The target is a transposase IS200-like domain-containing protein from the Bacteroidota/Chlorobiota group.

Target sequence: MPDINFDYHPQFFTATILNWQKLLIEDDFKDIIIDSLLYLKKEGSIVIYAFVIMPNHLHLIWQIQDGYKRGSIQLRFLKYTAQKMKFRLIDTQDTRLNKFKVNSTDREYQFWERNSLSVDLWTPTVLVQKLDYIHSNPLQDKWQLAELPEQYKYSSANFYETGIDSFGLLTHHSGN

Starting nanobody, numbered sequentially along the chain: EVQLVESGGGLVQAGGSLRLSCVASGISIANDLLAWYRQPPGNERDWVATILLDSTRYADSVKGRFTVSRDNAKNTLYLQMNSLEPEDTATYYCWDQDQEIWGQGTLVTVSS

A model of the two together, with the target as the first chain:
Amino acid sequence: MPDINFDYHPQFFTATILNWQKLLIEDDFKDIIIDSLLYLKKEGSIVIYAFVIMPNHLHLIWQIQDGYKRGSIQLRFLKYTAQKMKFRLIDTQDTRLNKFKVNSTDREYQFWERNSLSVDLWTPTVLVQKLDYIHSNPLQDKWQLAELPEQYKYSSANFYETGIDSFGLLTHHSGN
Amino acid sequence: EVQLVESGGGLVQAGGSLRLSCVASGISIANDLLAWYRQPPGNERDWVATILLDSTRYADSVKGRFTVSRDNAKNTLYLQMNSLEPEDTATYYCWDQDQEIWGQGTLVTVSS
């Protein structure tokens, strides 16, 4: 990949809800994730090549754009989505809020596990491997959220199958 | 039945090495997101390392000393632990995120 800037390679990113709670099973919470990604895309700080939002975690293939710091964008995404999830639980008096209360000196609630995976995708082959992994998630026997990857609404799979980008988030990894 | 079974723990002197194994049965782990966690005595379970296909990531406290790897033919996840410190004393667990299953753990004790 001789023309790829090492500082801004596409990145595989995984974030998991605290204690693997299935907070994202409801579309309203998945839409918080979608809205945050749309904001960052509109800002011009990210390009998104692939995603899936599972009931208790998400996977992205995204690329931080020149002029932005990778760590800062990840932190903003995680903090913003956590705040929105917290406020929705508060506003609806949802007792699930108690599952996210933590013993910390600097915060009362935590929504994301601290162990997010974030790695550079150095070659098209590695990127395609992670893209295939992402799109297969909803089909896992444990989840069975769809029979075919392109049938799951909160996934980039349909974009790669048909060209339809229902949320307006995506850029094809090959430049299409 | 789907199971993960850890082994390879034990007592080791500071500066020493151990290799932990996590053998999976009832599933293939080749394409799963796999991780090692550890629980120090009296503390919460902390993340150690993650592997998915050819991608790995490590907690800062173990980076450069620990290596996660996988042998698909043996359906086994490994954690090679070098330059062990007393602070590495913990019960080590393997985790398969795609199956959402934990192993039962293997105790590592690092003595000064």

All structures and outcomes described here are computed predictions, and none rests on a binding measurement.

The first variant carries L52M in the binder's CDR2, where the leucine rests against target F12, K130 and Y133. Predicted binding is reduced, and the variant cannot be placed on the target with confidence. A longer, more flexible methionine may fit this site less well than a compact, branched side chain.

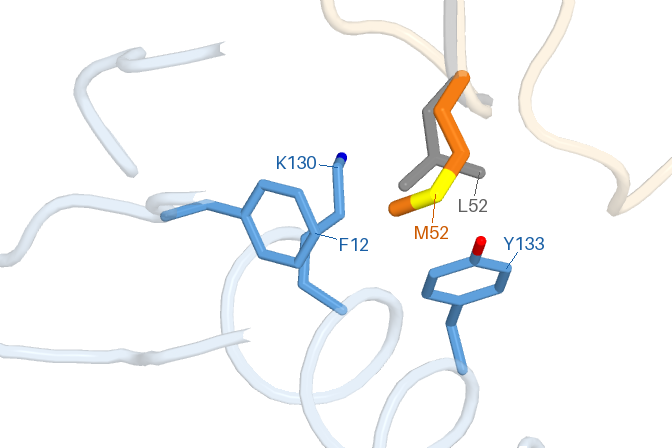
L52M is laid onto the earlier design's pose near target F12, K130 and Y133, with the old side chain in gray, the new one in orange and target residues in blue. These views use one predicted model apiece and draw its polar contacts as dashes; the text counts only contacts that most of the models share.

Q99K changes a CDR3 glutamine that only grazes target K142. This mutation improves predicted binding, and the variant becomes the running best. The lysine remains just as marginal to K142, while binder R57 gains a hydrogen bond to the backbone of target S116. The local contacts do not explain the improvement.

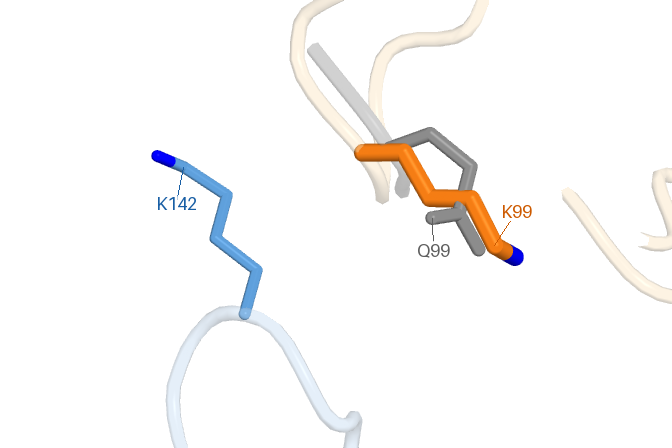
Q99K is shown beside target K142.

Also in CDR3, Q97L replaces a glutamine lying loosely against target T14, T16, W20 and H57. Predicted binding is essentially unchanged, so the mutation is set aside. The leucine packs against target H57, but binder D98 loses its hydrogen bond to target Q140, and the two effects may cancel.

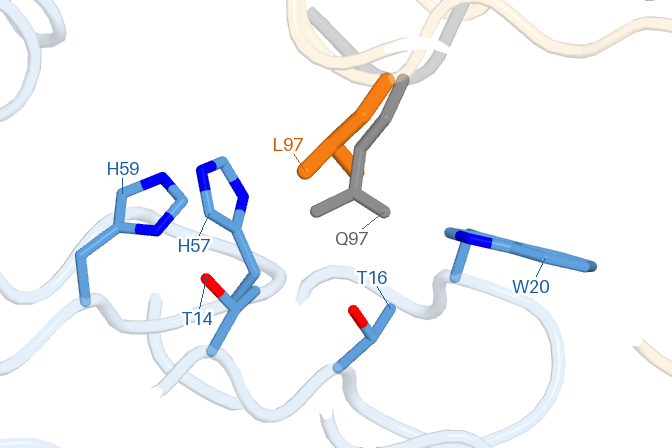
Q97L is shown among target T14, T16, W20, H57 and H59.

The next variant pairs Q97L with D32E, which lengthens a CDR1 aspartate that has no steady contact with the target. Together they reduce predicted binding. Binder E32 just reaches target Y133, L97 packs against target T14 and H57, and L33 meets target L117. Binder D98 leaves target Q140 and forms hydrogen bonds to target H57 and H59. Since Q97L alone is neutral, the glutamate is the likelier liability in this setting, although the contacts do not show why.

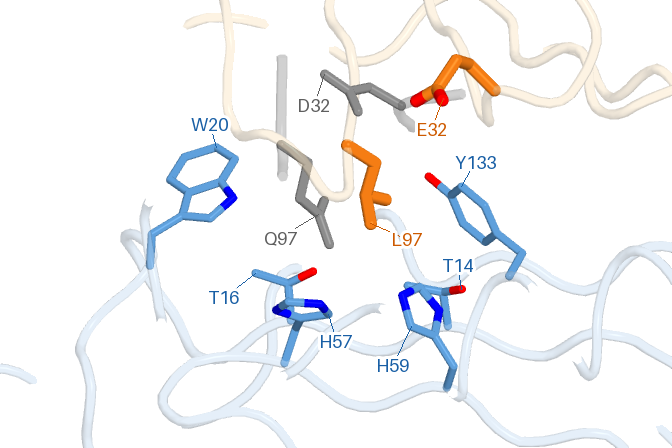
D32E and Q97L are shown with target T14, T16, W20, H57, H59 and Y133.

Q97K puts a positive charge in place of the same glutamine, near target T14, T16, W20 and H57. Predicted binding is greatly reduced, and no reliable pose emerges. These target residues offer no acidic partner, so the cost of partly burying a lysine probably goes unpaid.

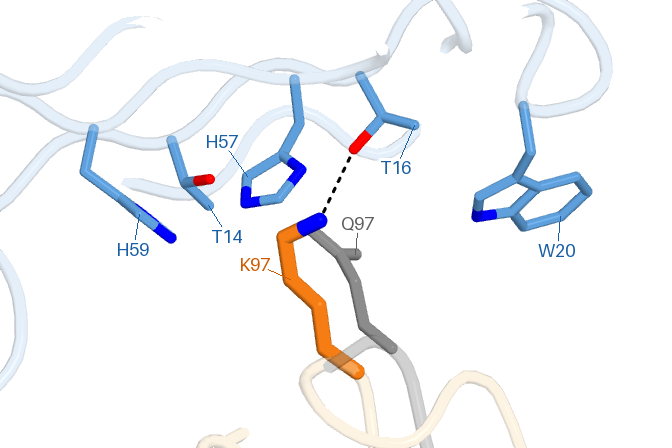
Q97K is shown near target T14, T16, W20, H57 and H59.

D98F replaces the CDR3 aspartate that packs against target Y133 and Q140 and forms hydrogen bonds to both. The result is reduced predicted binding, with the binder's placement left uncertain. A phenyl ring cannot reproduce those bonds and may be too bulky for the site.

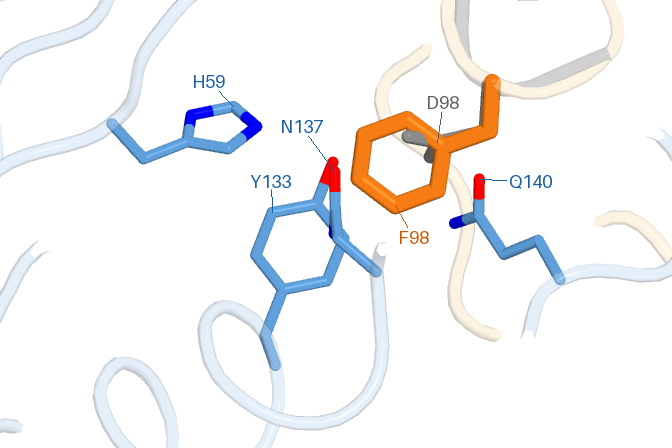
D98F is laid onto the earlier design's pose near target H59, Y133, N137 and Q140.

L52V shortens the binder leucine that contacts target F12, K130 and Y133, and is combined with Q97L at the loosely held glutamine near target H57. Predicted binding is improved, and both mutations enter the running best. The valine keeps all three partners and L97 packs against target H57, although hydrogen bonds from binder Y37 to target N115 and from binder D98 to target Q140 are lost. Given the neutral result for Q97L alone, the gain probably depends on the valine. Along with the methionine result, this suggests that position 52 suits a compact hydrophobic residue.

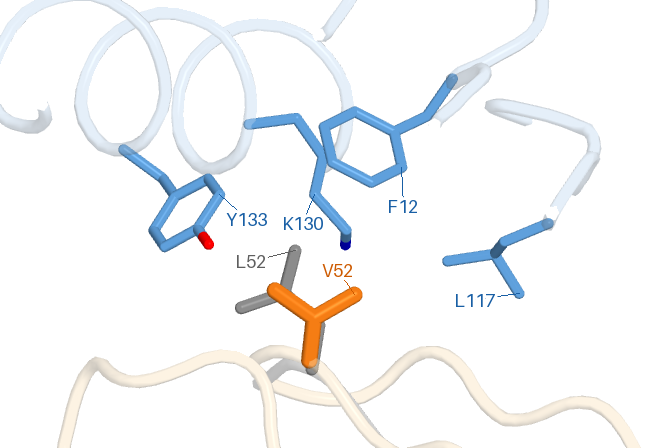
L52V is shown with target F12, L117, K130 and Y133.

D32L and L33I alter neighboring CDR1 residues. The aspartate now brushes target Y133 and Q140, and the leucine lies lightly against target T14, H59, L117 and Y133. For this pair, predicted binding is reduced. Binder I33 packs against target F12, while L32 only skims target Y133. Several contacts appear elsewhere, including a hydrogen bond from the backbone of binder N31 to target K130, but binder V52 loses target F12 and Y133, and L53 loses target Q129. The altered CDR1 may be displacing CDR2, though the two mutations cannot be judged separately.

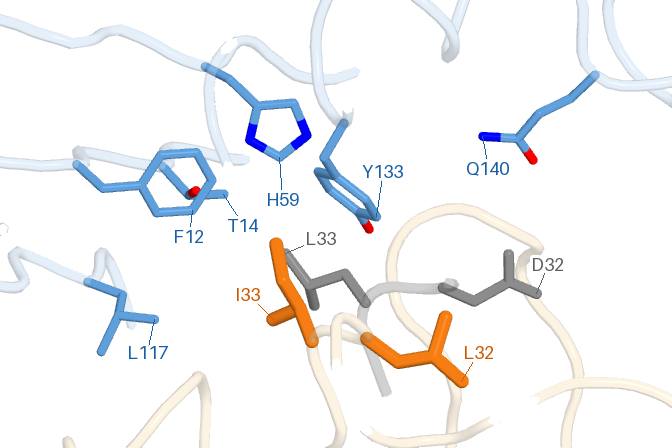
D32L and L33I are shown among target F12, T14, H59, L117, Y133 and Q140.

R57K exchanges one basic residue for another in CDR2, where the arginine packs against target L117. The exchange improves predicted binding and is carried forward. The lysine lies against both target L117 and V119 and donates a hydrogen bond to the backbone of target S118. Its slimmer side chain may follow this stretch more closely, with the carbon atoms covering hydrophobic residues and the amine reaching the main chain.

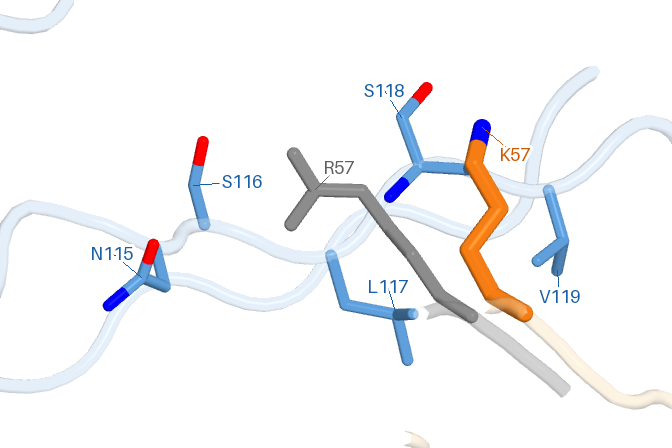
R57K is shown alongside target N115, S116, L117, S118 and V119.

L33Q introduces an amide where the binder's leucine makes glancing contact with target F12, T14, H59, L117 and Y133. A large reduction in predicted binding follows. The glutamine does form a hydrogen bond to target T14, but one bond probably cannot compensate for placing a polar group among mostly aromatic and aliphatic neighbors.

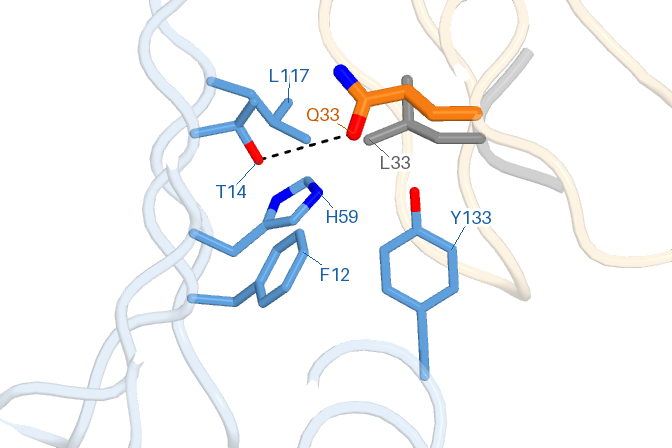
L33Q is shown with target F12, T14, H59, L117 and Y133.

N31L makes a CDR1 position hydrophobic, replacing an asparagine at the fringe of target Y133. Predicted binding is sharply reduced, and the complex has no dependable pose. The asparagine's slight contact does not account for so large an effect, which might instead involve the conformation of the loop.

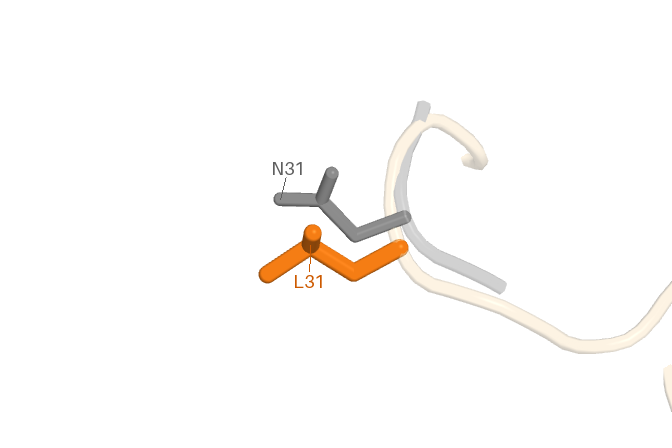
N31L is laid onto the earlier design's pose, with no target residue close enough to be drawn.

The following variant combines T50V, D98Q and K99Q. In CDR2, T50 packs against target L117. In CDR3, D98 packs against and bonds to target Y133, while K99 lightly contacts target Q140 and K142. The combination greatly reduces predicted binding. Binder V50 adds contact with target N115, Q98 retains the interactions with Y133, and Q99 remains peripheral. Binder K57 engages target R114 and N115, but L53 loses target Q129 and S55 loses its hydrogen bond to target K130. Weaker anchoring of CDR2, loss of the aspartate's charge and reversal of the earlier Q99K could each contribute.

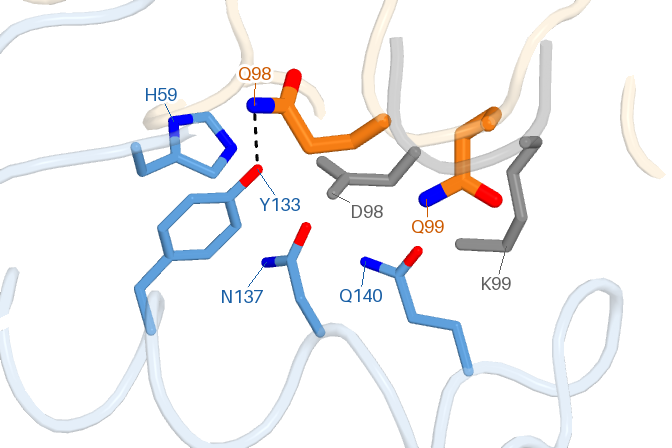
D98Q and K99Q are shown near target H59, Y133, N137 and Q140.

N31L and D32E are next tried together with S55G. Binder N31 and D32 make only faint contact with target Y133 and Q140, respectively, whereas S55 in CDR2 forms a hydrogen bond to target K130. Predicted binding is greatly improved, and this variant becomes the running best.

The binder shifts on the target. Its L31 now packs against the target helix at Q129, K130 and Y133, with a backbone hydrogen bond to K130, and its E32 both packs against and bonds to Y133. Binder G55 sits lightly by target L117 and V119. Binder L33 settles on target T14, and V52 trades target Y133 for L117 and V119. Binder L53 leaves target Q129, and E100 loses a salt bridge to target K22.

N31L alone and D32E with Q97L both lowered predicted binding, so the benefit appears to depend on context. Removing the serine may release K130 and let CDR1 take over the helix, but no variant tests S55G alone.

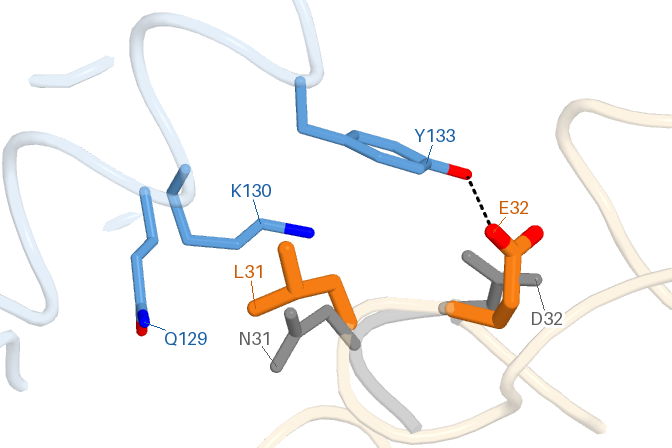
N31L and D32E are shown with target Q129, K130 and Y133, with the old binder laid onto the new pose.

D98T alters the binder aspartate that, in the shifted pose, forms hydrogen bonds to target H57, H59, Y133 and N137 and packs against the last three. Predicted binding is severely reduced, and no convincing placement is found. A neutral threonine with one hydroxyl is unlikely to sustain a network organized around a carboxylate, a reading consistent with the phenylalanine and glutamine variants.

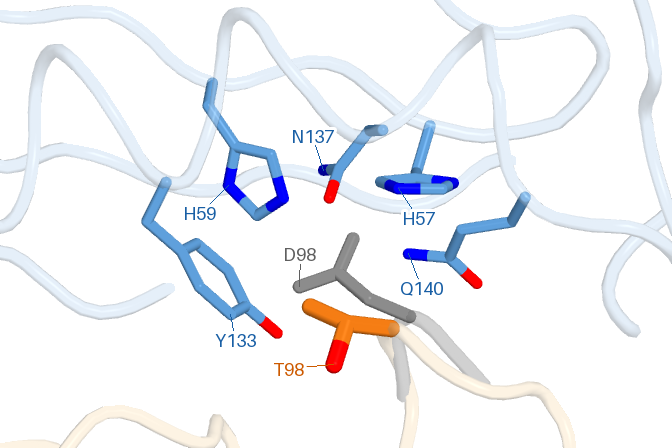
D98T is laid onto the earlier design's pose among target H57, H59, Y133, N137 and Q140.

L33Y and L53T replace two binder leucines, the first resting on target T14 and the second on target V119, V126 and K130. With both mutations, predicted binding is much reduced. The tyrosine keeps T14 and bonds to the backbone of target N115, and the backbone of binder D98 gains a bond to target W143. The threonine, however, retains only K130, and binder V52 also loses target V119. Lost hydrophobic coverage of the two target valines is a plausible cause, although the tyrosine's bulk may contribute.

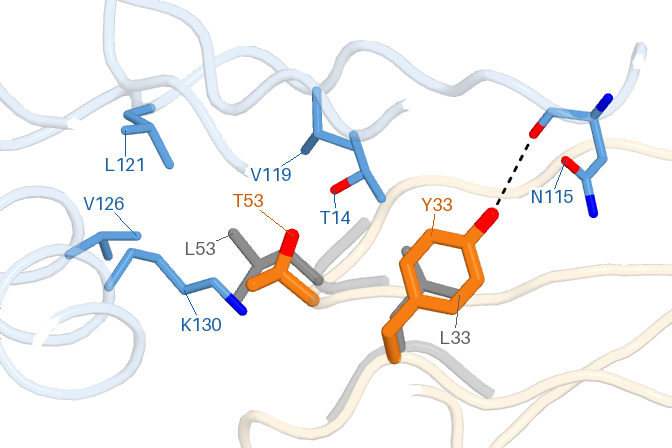
L33Y and L53T are shown with target T14, N115, V119, L121, V126 and K130.

E100Y replaces a CDR3 glutamate that forms a salt bridge with target K142, bonds to target N56 and packs against target K142 and W143. This mutation reduces predicted binding. The tyrosine keeps only the packing against K142. Elsewhere, binder L33 gains target F12 and H59, while V52 loses target V119. An aromatic ring appears to be a poor substitute for the charge pairing and hydrogen bond.

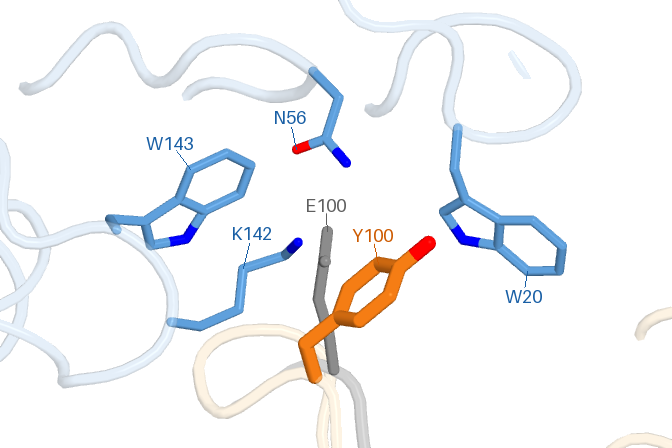
E100Y is shown near target W20, N56, K142 and W143.

The best design overall carries N31L, D32E, L52V, S55G, R57K, Q97L and Q99K. Its predicted binding is greatly improved over that of the starting nanobody, and its interface is modelled with confidence.

Final sequence: EVQLVESGGGLVQAGGSLRLSCVASGISIALELLAWYRQPPGNERDWVATIVLDGTKYADSVKGRFTVSRDNAKNTLYLQMNSLEPEDTATYYCWDLDKEIWGQGTLVTVSS

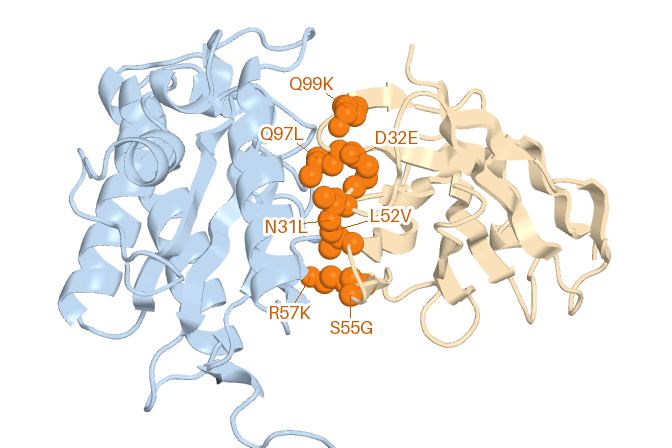
The final complex is shown with the target in pale blue, the binder in pale orange and the side chains that differ from the start as orange spheres.

For this target, the predictions favor a binder with two acidic residues in CDR3: D98 in the polar site formed by target H57, H59, Y133 and N137, and E100 beside target N56 and K142. They also favor aliphatic residues on the target's strands and helix, with binder L33 on T14, V52 on F12, L117 and V119, and L53 on V119, V126 and K130. Binder L31 and E32 engage the helix around target K130 and Y133, but are favored only as a set with G55. Lysine suits binder position 57, where it reaches the backbone of target R114 and S116 in the final pose, and position 99, beside target Q140. Leucine is tolerated at 97, against target H57. Binder Y37, W95 and W102 on target W20, and W47 on target N115, complete an aromatic support that no variant tests.

The predictions argue against removing either CDR3 carboxylate, placing lysine at binder position 97, lengthening position 52 to methionine or putting glutamine at 33. With less certainty, they also disfavor a small polar residue at 53. Across these variants, a new hydrogen bond seems a poor trade for hydrophobic fit.